Side-chain swaps in a minibinder against phage shock protein A

Phage shock protein A is a bacterial protein involved in the response to membrane stress. The site considered here was a long, almost entirely helical surface on which hydrophobic side chains lay among polar and charged ones.

Target sequence: MSILGRIRDLLSANVNAMLDRAEDPEKMAEEYLRQLREQLYEAKTSVAAAMADERKLEQKARQQAAEVQGWNEKAAAALRNSDEELARTALGRKVNAQKLAEQYDQQYKLQAEQVMLLQEGLGRLEGRIAETQAKKELIIAKKNRARTQEAMQTTVRGLSSTNVLDKLDRLEERVDDQLNKATAMAELEAGSLENRFRELEAQSEVDAELEELKRQMFPTITTPSLPEQSGESGTQA

The starting binder had 69 residues, with a proline- and glycine-rich N-terminal loop, a long first helix lying along the target, and a second helix.

Starting sequence: SPPPPLGGGGDALAAYERWLREQYRELRRLERRVRINQLYVRIFFFPLGLIENPRIEEDAEEYMRLRAM

Here is the predicted structure of the unmutated complex.
Amino acid sequence: MSILGRIRDLLSANVNAMLDRAEDPEKMAEEYLRQLREQLYEAKTSVAAAMADERKLEQKARQQAAEVQGWNEKAAAALRNSDEELARTALGRKVNAQKLAEQYDQQYKLQAEQVMLLQEGLGRLEGRIAETQAKKELIIAKKNRARTQEAMQTTVRGLSSTNVLDKLDRLEERVDDQLNKATAMAELEAGSLENRFRELEAQSEVDAELEELKRQMFPTITTPSLPEQSGESGTQA
Amino acid sequence: SPPPPLGGGGDALAAYERWLREQYRELRRLERRVRINQLYVRIFFFPLGLIENPRIEEDAEEYMRLRAM
């Protein structure tokens, strides 16, 4: 399997369907998160490199545009001195600068579009990670509640098979131990997981709404990873 | 770097021509990097449903070839 095929599979996966089919959804979620985080690191590196190239292209385009003006002025000065040969040389250099400026500007505009698309994709990858993390934590909380219920049912079944007094002594110890463990774990996980899940879902939903509004108002979409405006690309010039 | 100044003589013309060749060499290098990024975007966004890319295998092969250069 090529690395690009791995990326495609990771990003097109339906998280709910993947976890519903898994024999061990917690393990599946852990492996999926590991792969997503590896891709996030690589994607951030690619975005940083693309942004650096975008800035360099803009700089080169501006430099050549300034050369166009400089050569034009030198050609005019040469003509004022009746030096037509020098003026022609300056105009030839002006034409070369114009061609370079146009080509750099074309590449700059292409790269600027790609940077915006990469930033949107990065935001969606981050959202997928947050979604999958929240679902994993929910799976863990459900497992802990089921283990507590199963332990209590096992204790009750043991009571029906032998002397009640002996079973009550052991039941009391087992119920206390299991309830304390499960209650502590469930409270920690439920409080942390439920609050985090709600916050991540709400933030993910708001991010999706913002991206949809941006798409409706502007053809290009910026990621919500920066809390600032939607009107201009990026926060750096 | 800025271009060499105007001057009379073959040395000045040769200096400018070398400078111009270097400018186009740099442009071609940056164009290749832009193409690599464009292909990465096509591959990356296809799975997200934002772009349909029926040529994803060909784009992936070109991407790999360009990265190996």

All structures and binding effects described here, however reasonable they seem, were predicted rather than measured. Each mutant was made from and compared with the current lead, initially the starting design.

1. The swaps L6→R, Q23→L and I43→T left the modelled interaction about as strong as before. Binder loop residue L6 had nestled among target W71, K74, L86, T89, A90 and R93, whereas arginine found no lasting partner. In the first helix, L23 kept target L100 and added a backbone hydrogen bond to Y104, while position 43 moved from target L4 to I7. A new salt bridge between binder E26 and target K60 may have helped offset the lost packing.

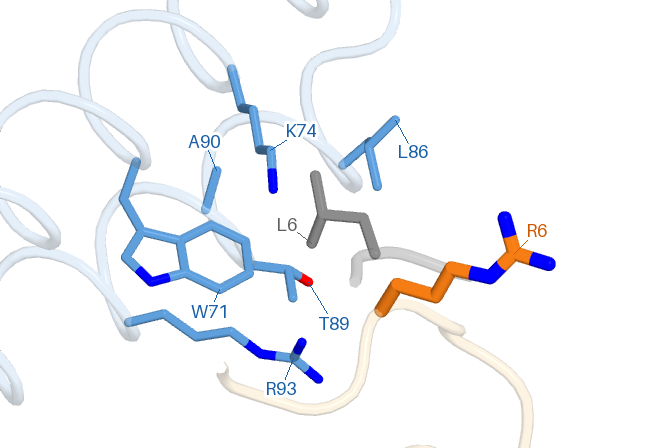
L6→R beside target W71, L86 and R93, with the old side chain gray, the new one orange and target residues blue. Only one of the repeated predictions is pictured each time, with dashes for its possible hydrogen bonds; a bond that most other predictions lack is treated as absent in the text.

2. With Y16→F, the modelled interaction became much weaker. This first-helix tyrosine had rested against target R93 and hydrogen-bonded to N96, and the mutant could not be placed reliably. Because phenylalanine lacks only the hydroxyl, that hydrogen bond was probably important.

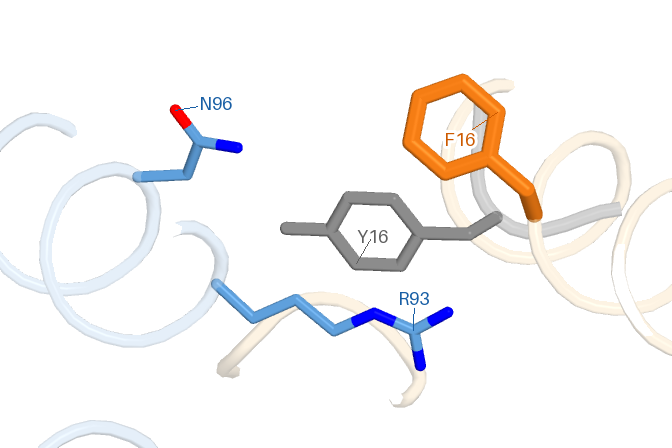
Y16→F laid onto the earlier pose, near target R93 and N96.

3. Combining F45→Y, F46→W and N53→D made little difference to the modelled interaction. Binder F45 had touched target L117, L118 and G121. Tyrosine kept only G121 but hydrogen-bonded to its backbone, perhaps trading hydrophobic contact for polar. Binder positions 46 and 53 had no stable partner before or after.

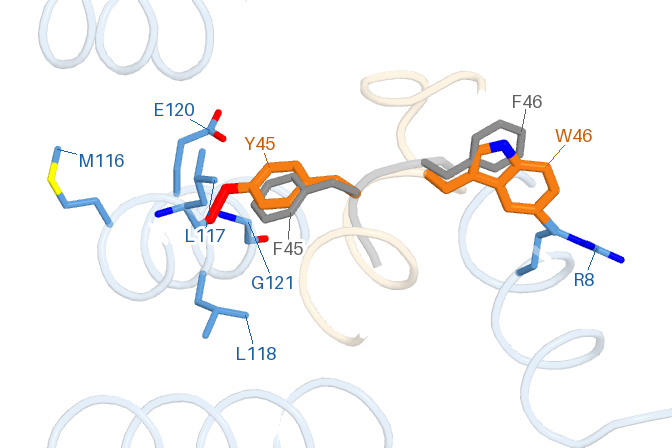
F45→Y and F46→W, with target L117, L118 and G121.

4. The mutant carrying N37→Q, Y40→F and F45→P had a far weaker modelled interaction. The original first-helix residues had met target Q111, S46 and the patch around L118, and no dependable pose remained. Proline may have disrupted the helix, although its effect was not isolated.

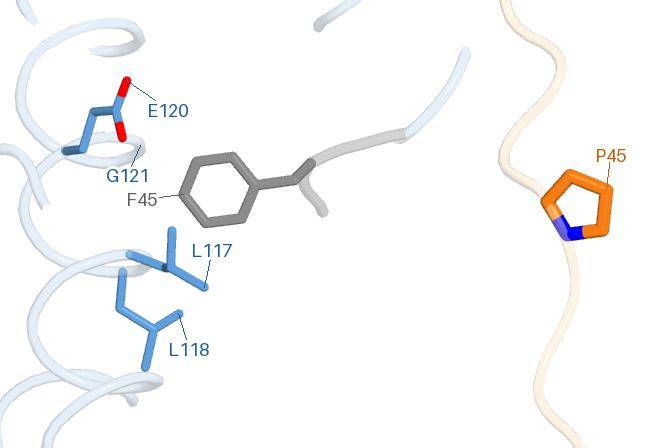
F45→P superimposed on the earlier pose, with target L117, L118 and G121.

5. After P4→A, Y40→L and F44→K, the modelled interaction was essentially unchanged. Binder position 4 lost its backbone hydrogen bond to target R93, and the smaller L40 lost target L118 and only grazed S46. Where F44 had lain against target L11 and G121, lysine made a salt bridge to E42, a hydrogen bond to Q39 and backbone hydrogen bonds with I7 and R8, possibly compensating.

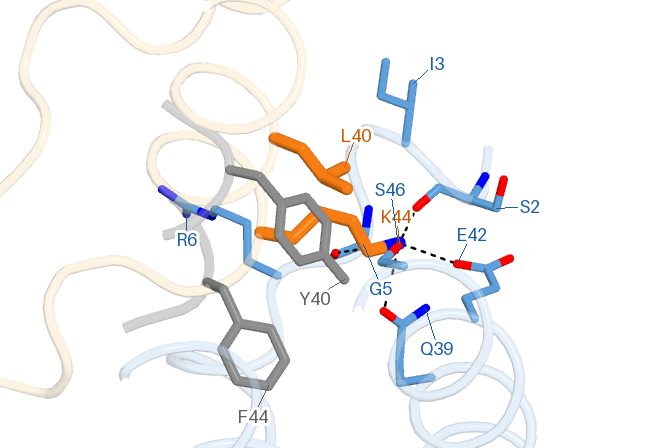
F44→K and Y40→L, with target Q39, E42 and S46.

6. Together, P5→R, Y40→R and I43→Y neither strengthened nor weakened the modelled interaction appreciably. Binder position 5 still skimmed target R93, R40 kept target S46 but lost L118, and Y43 retained target L4. An aromatic ring at position 40 thus seemed dispensable.

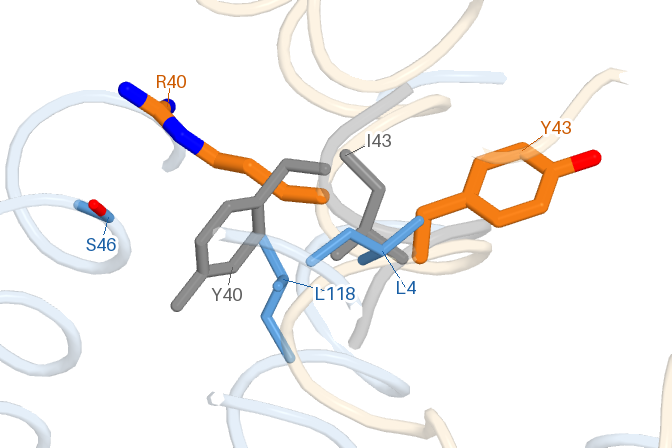
Y40→R and I43→Y near target L4, S46 and L118, with the old binder laid onto the new pose.

7. The swaps L30→K, L48→S and L50→I greatly weakened the modelled interaction. Binder L30 had lain against target K56 and L57, while L48 and L50, around the end of the first helix, both met target R124. The mutant had no reliable pose. Placing lysine beside target K56 may have caused repulsion, but the other swaps could also have contributed.

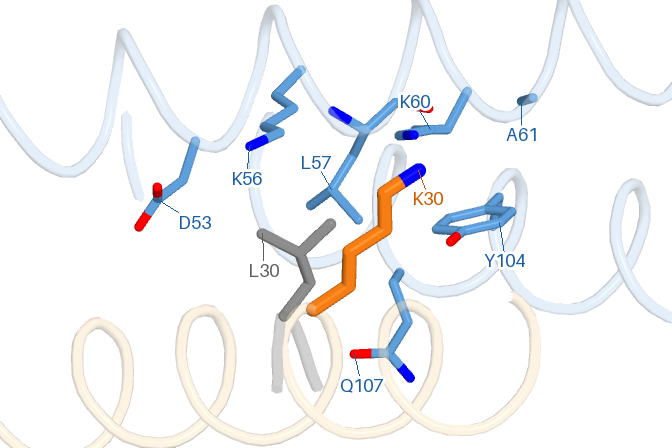
L30→K laid onto the earlier pose, among target K56, L57 and K60.

8. With L30→E, E31→R and Y40→I, the modelled interaction grew much weaker. The replaced residues had contacted target K56 and L57, Q107, and S46 and L118, respectively, and new contacts could not be assigned. Since charges of both signs at binder position 30 had now accompanied large losses, a need for hydrophobic packing there was plausible, though unproven.

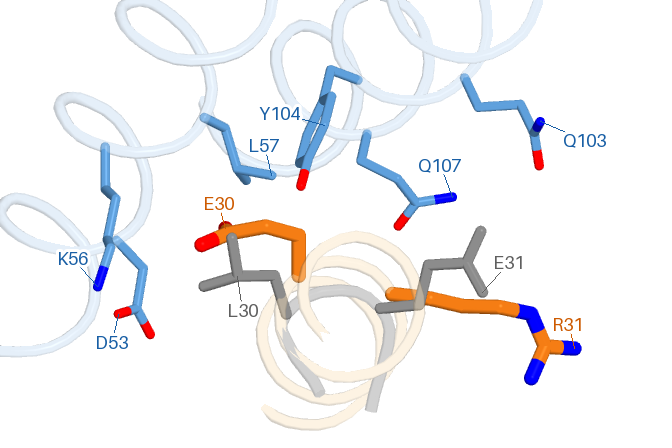
L30→E and E31→R on the earlier pose, with target K56, L57 and Q107.

9. The single swap Y63→F left the modelled interaction much as it was. Neither ring at this second-helix position engaged the target steadily, which probably explained why the hydroxyl could be spared.

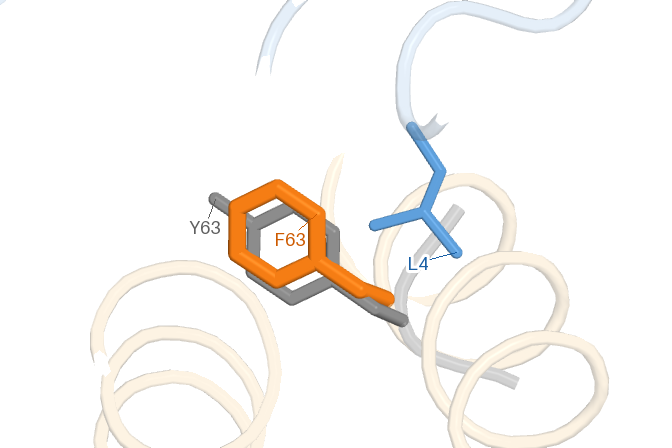
Y63→F, shown with target L4.

10. Introducing P2→D had no clear effect on the modelled interaction. The binder's proline had lacked a regular partner. Aspartate brought a like charge near target E67, apparently at little cost, perhaps because a chain end can move aside.

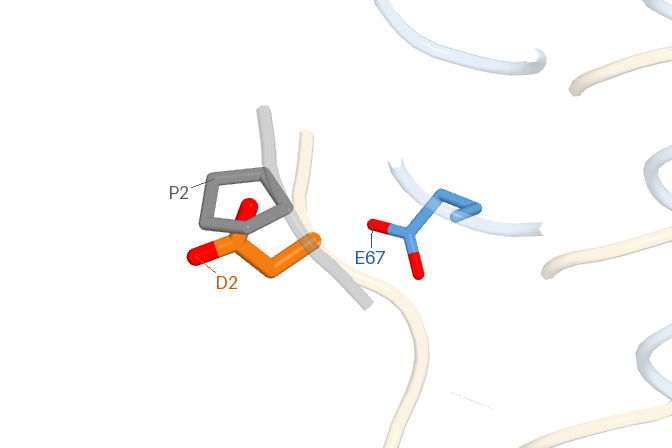
P2→D, shown with target E67.

11. With G8→L, the modelled interaction became stronger, and this mutant became the current lead. Glycine had made no persistent contact from the binder's loop, whereas leucine packed against target E85, L86 and T89. It probably extended the hydrophobic patch beside binder L6, covering the target leucine and the nonpolar parts of its neighbours.

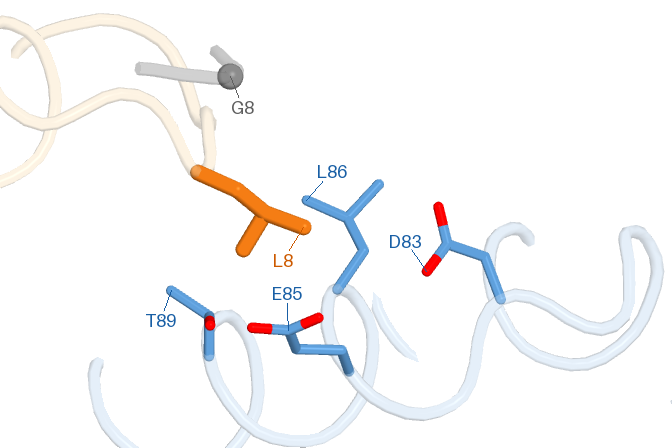
G8→L, with target E85, L86 and T89.

12. The swaps R33→F, V34→F and V41→F made the modelled interaction far weaker. In the current lead, R33 formed a salt bridge with target D53, V34 met target Q111, and V41 lay against target L117 and L118. The mutant could not be positioned with confidence. Losing the charge pair or crowding the helix face with rings could each have been responsible.

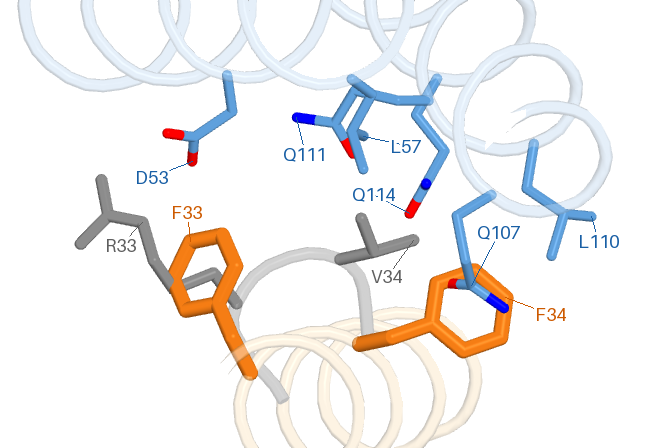
V34→F and R33→F laid onto the earlier pose, with target D53 and Q111.

13. On its own, E26→N weakened the modelled interaction sharply. This first-helix glutamate had only brushed target K56, K60 and Y104, yet no trustworthy pose remained. Such light contacts did not explain so large a loss.

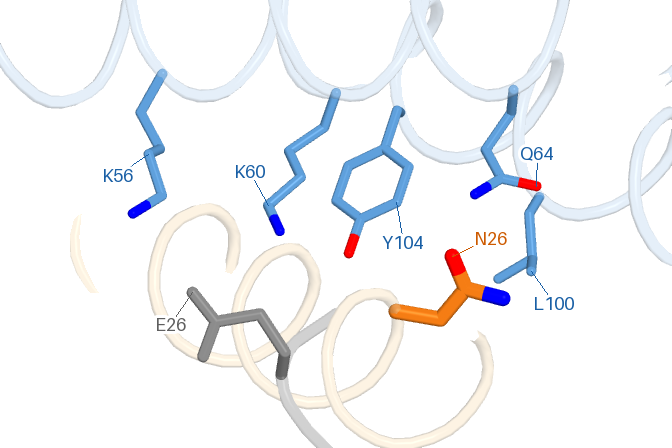
E26→N on the earlier pose, near target K56, K60 and Y104.

14. Under E26→M, F44→M and M64→Y, the modelled interaction held steady. Binder M26 lightly touched target K60 and Y104, M44 kept the phenylalanine's contact with target I7, and Y64 newly reached target L4 from the second helix. Tolerance of methionine suggested that lost charge alone did not account for E26→N. Asparagine's poorer fit to helices offered one explanation, although the accompanying swaps may have masked a cost here.

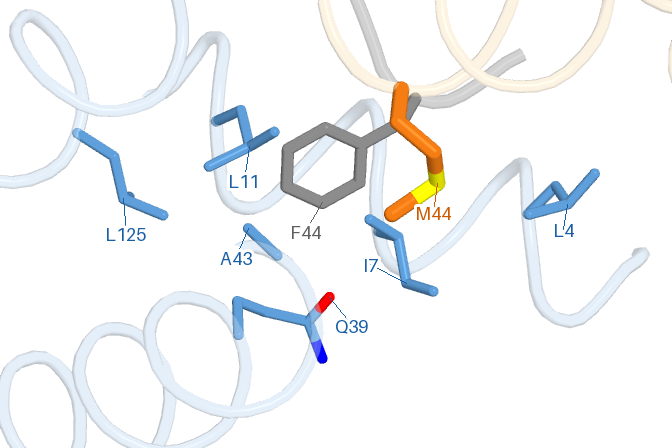
F44→M, with target L4, I7 and L11.

15. The combination Q23→R, F44→L and L50→Y gave a much weaker modelled interaction. Binder Q23 had contacted target L100, F44 target I7, and L50 target E120 and R124. Without a credible new pose the cause stayed uncertain, but position 44 had accepted other side chains, making the swaps at 23 and 50 likelier sources.

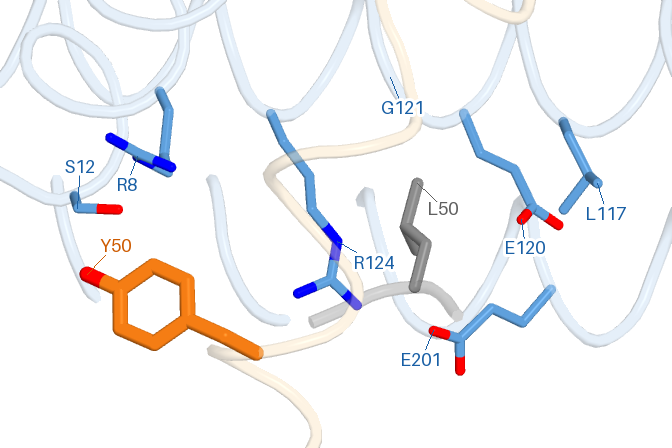
L50→Y superimposed on the earlier pose, with target E120 and R124.

16. The swaps E31→Q, F46→Y and P47→A strengthened the modelled interaction and joined G8→L in the current lead. Binder Q31 kept target Q107, Y46 remained without a stable partner, and A47 only grazed target I7 and L11, where proline had packed against R8, L11 and S12. The pose shifted, so that binder V34 gained target L110 and a backbone hydrogen bond to Q114, and binder V41 reached target F197. Meanwhile, binder F44 lost target I7, and F45 lost target L118 and G121. Removing proline may have relaxed the helix, but no swap was tested alone.

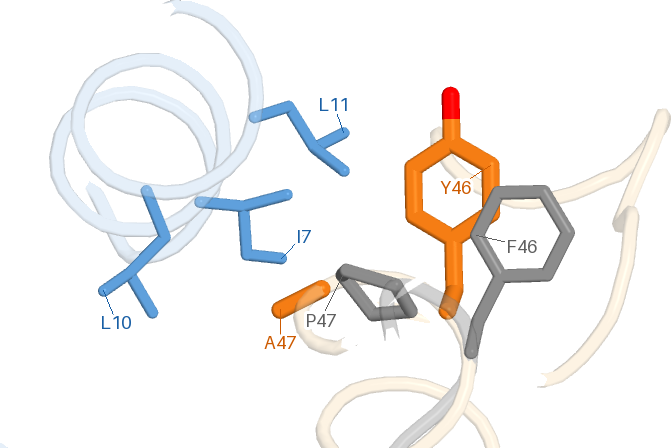
P47→A and F46→Y near target I7, L10 and L11, with the old binder laid onto the new pose.

17. With L6→I, the modelled interaction stayed about level, and the current lead was retained. Isoleucine met the same target residues, W71, L86, T89, A90 and R93, consistent with its similar size and hydrophobicity.

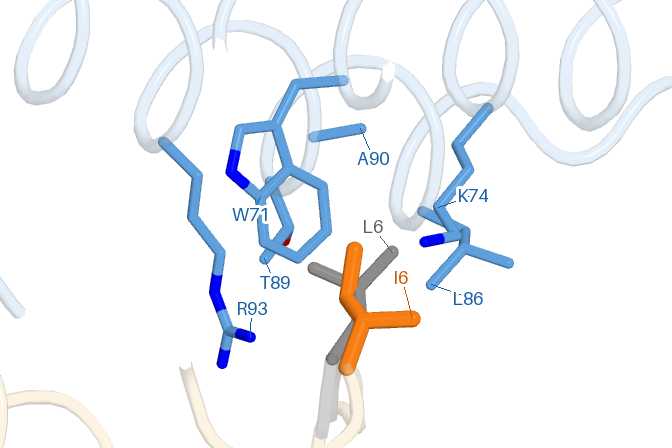
L6→I among target W71, L86, T89, A90 and R93.

The best design was mutant 16, which carried G8→L, E31→Q, F46→Y and P47→A. Its modelled interaction was far stronger than that of the starting design, and its interface was predicted with confidence.

Final sequence: SPPPPLGLGGDALAAYERWLREQYRELRRLQRRVRINQLYVRIFFYALGLIENPRIEEDAEEYMRLRAM

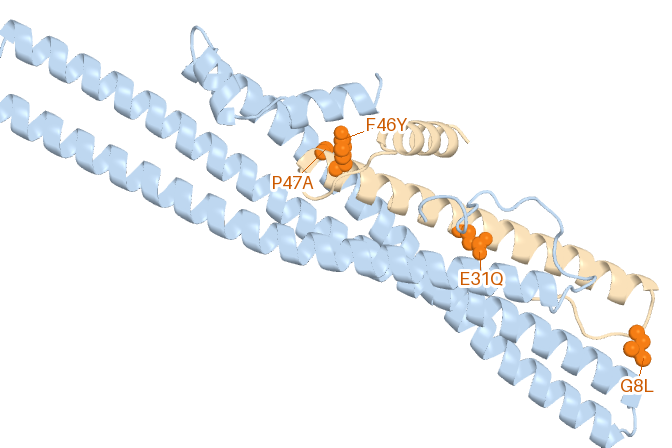
The final complex, with the target pale blue, the binder pale orange and the side chains that differ from the start as orange spheres.

Overall, the predictions favored a long helix supported by a hydrophobic loop. In the loop, binder L6 and L8 covered the surface around target L86, with the clearest benefit coming from leucine at position 8. Along the helix, they favored tyrosine at 16 for its hydrogen bond to target N96 and, less certainly, leucine at 30 against target L57, arginine at 33 opposite target D53, and compact valines at 34 and 41. Farther along, hydrophobic binder residues F44, F45, L48 and L50 covered a patch including target L117, L122, L125, L193 and F197, in a pose obtained with Q31, Y46 and A47 together.

Binder positions 6, 40, 43 and 44 accepted varied side chains. The predictions argued against phenylalanine at 16 and asparagine at 26 and, from combined swaps only, against charge at 30, proline at 45 and bulky rings at 33, 34 and 41.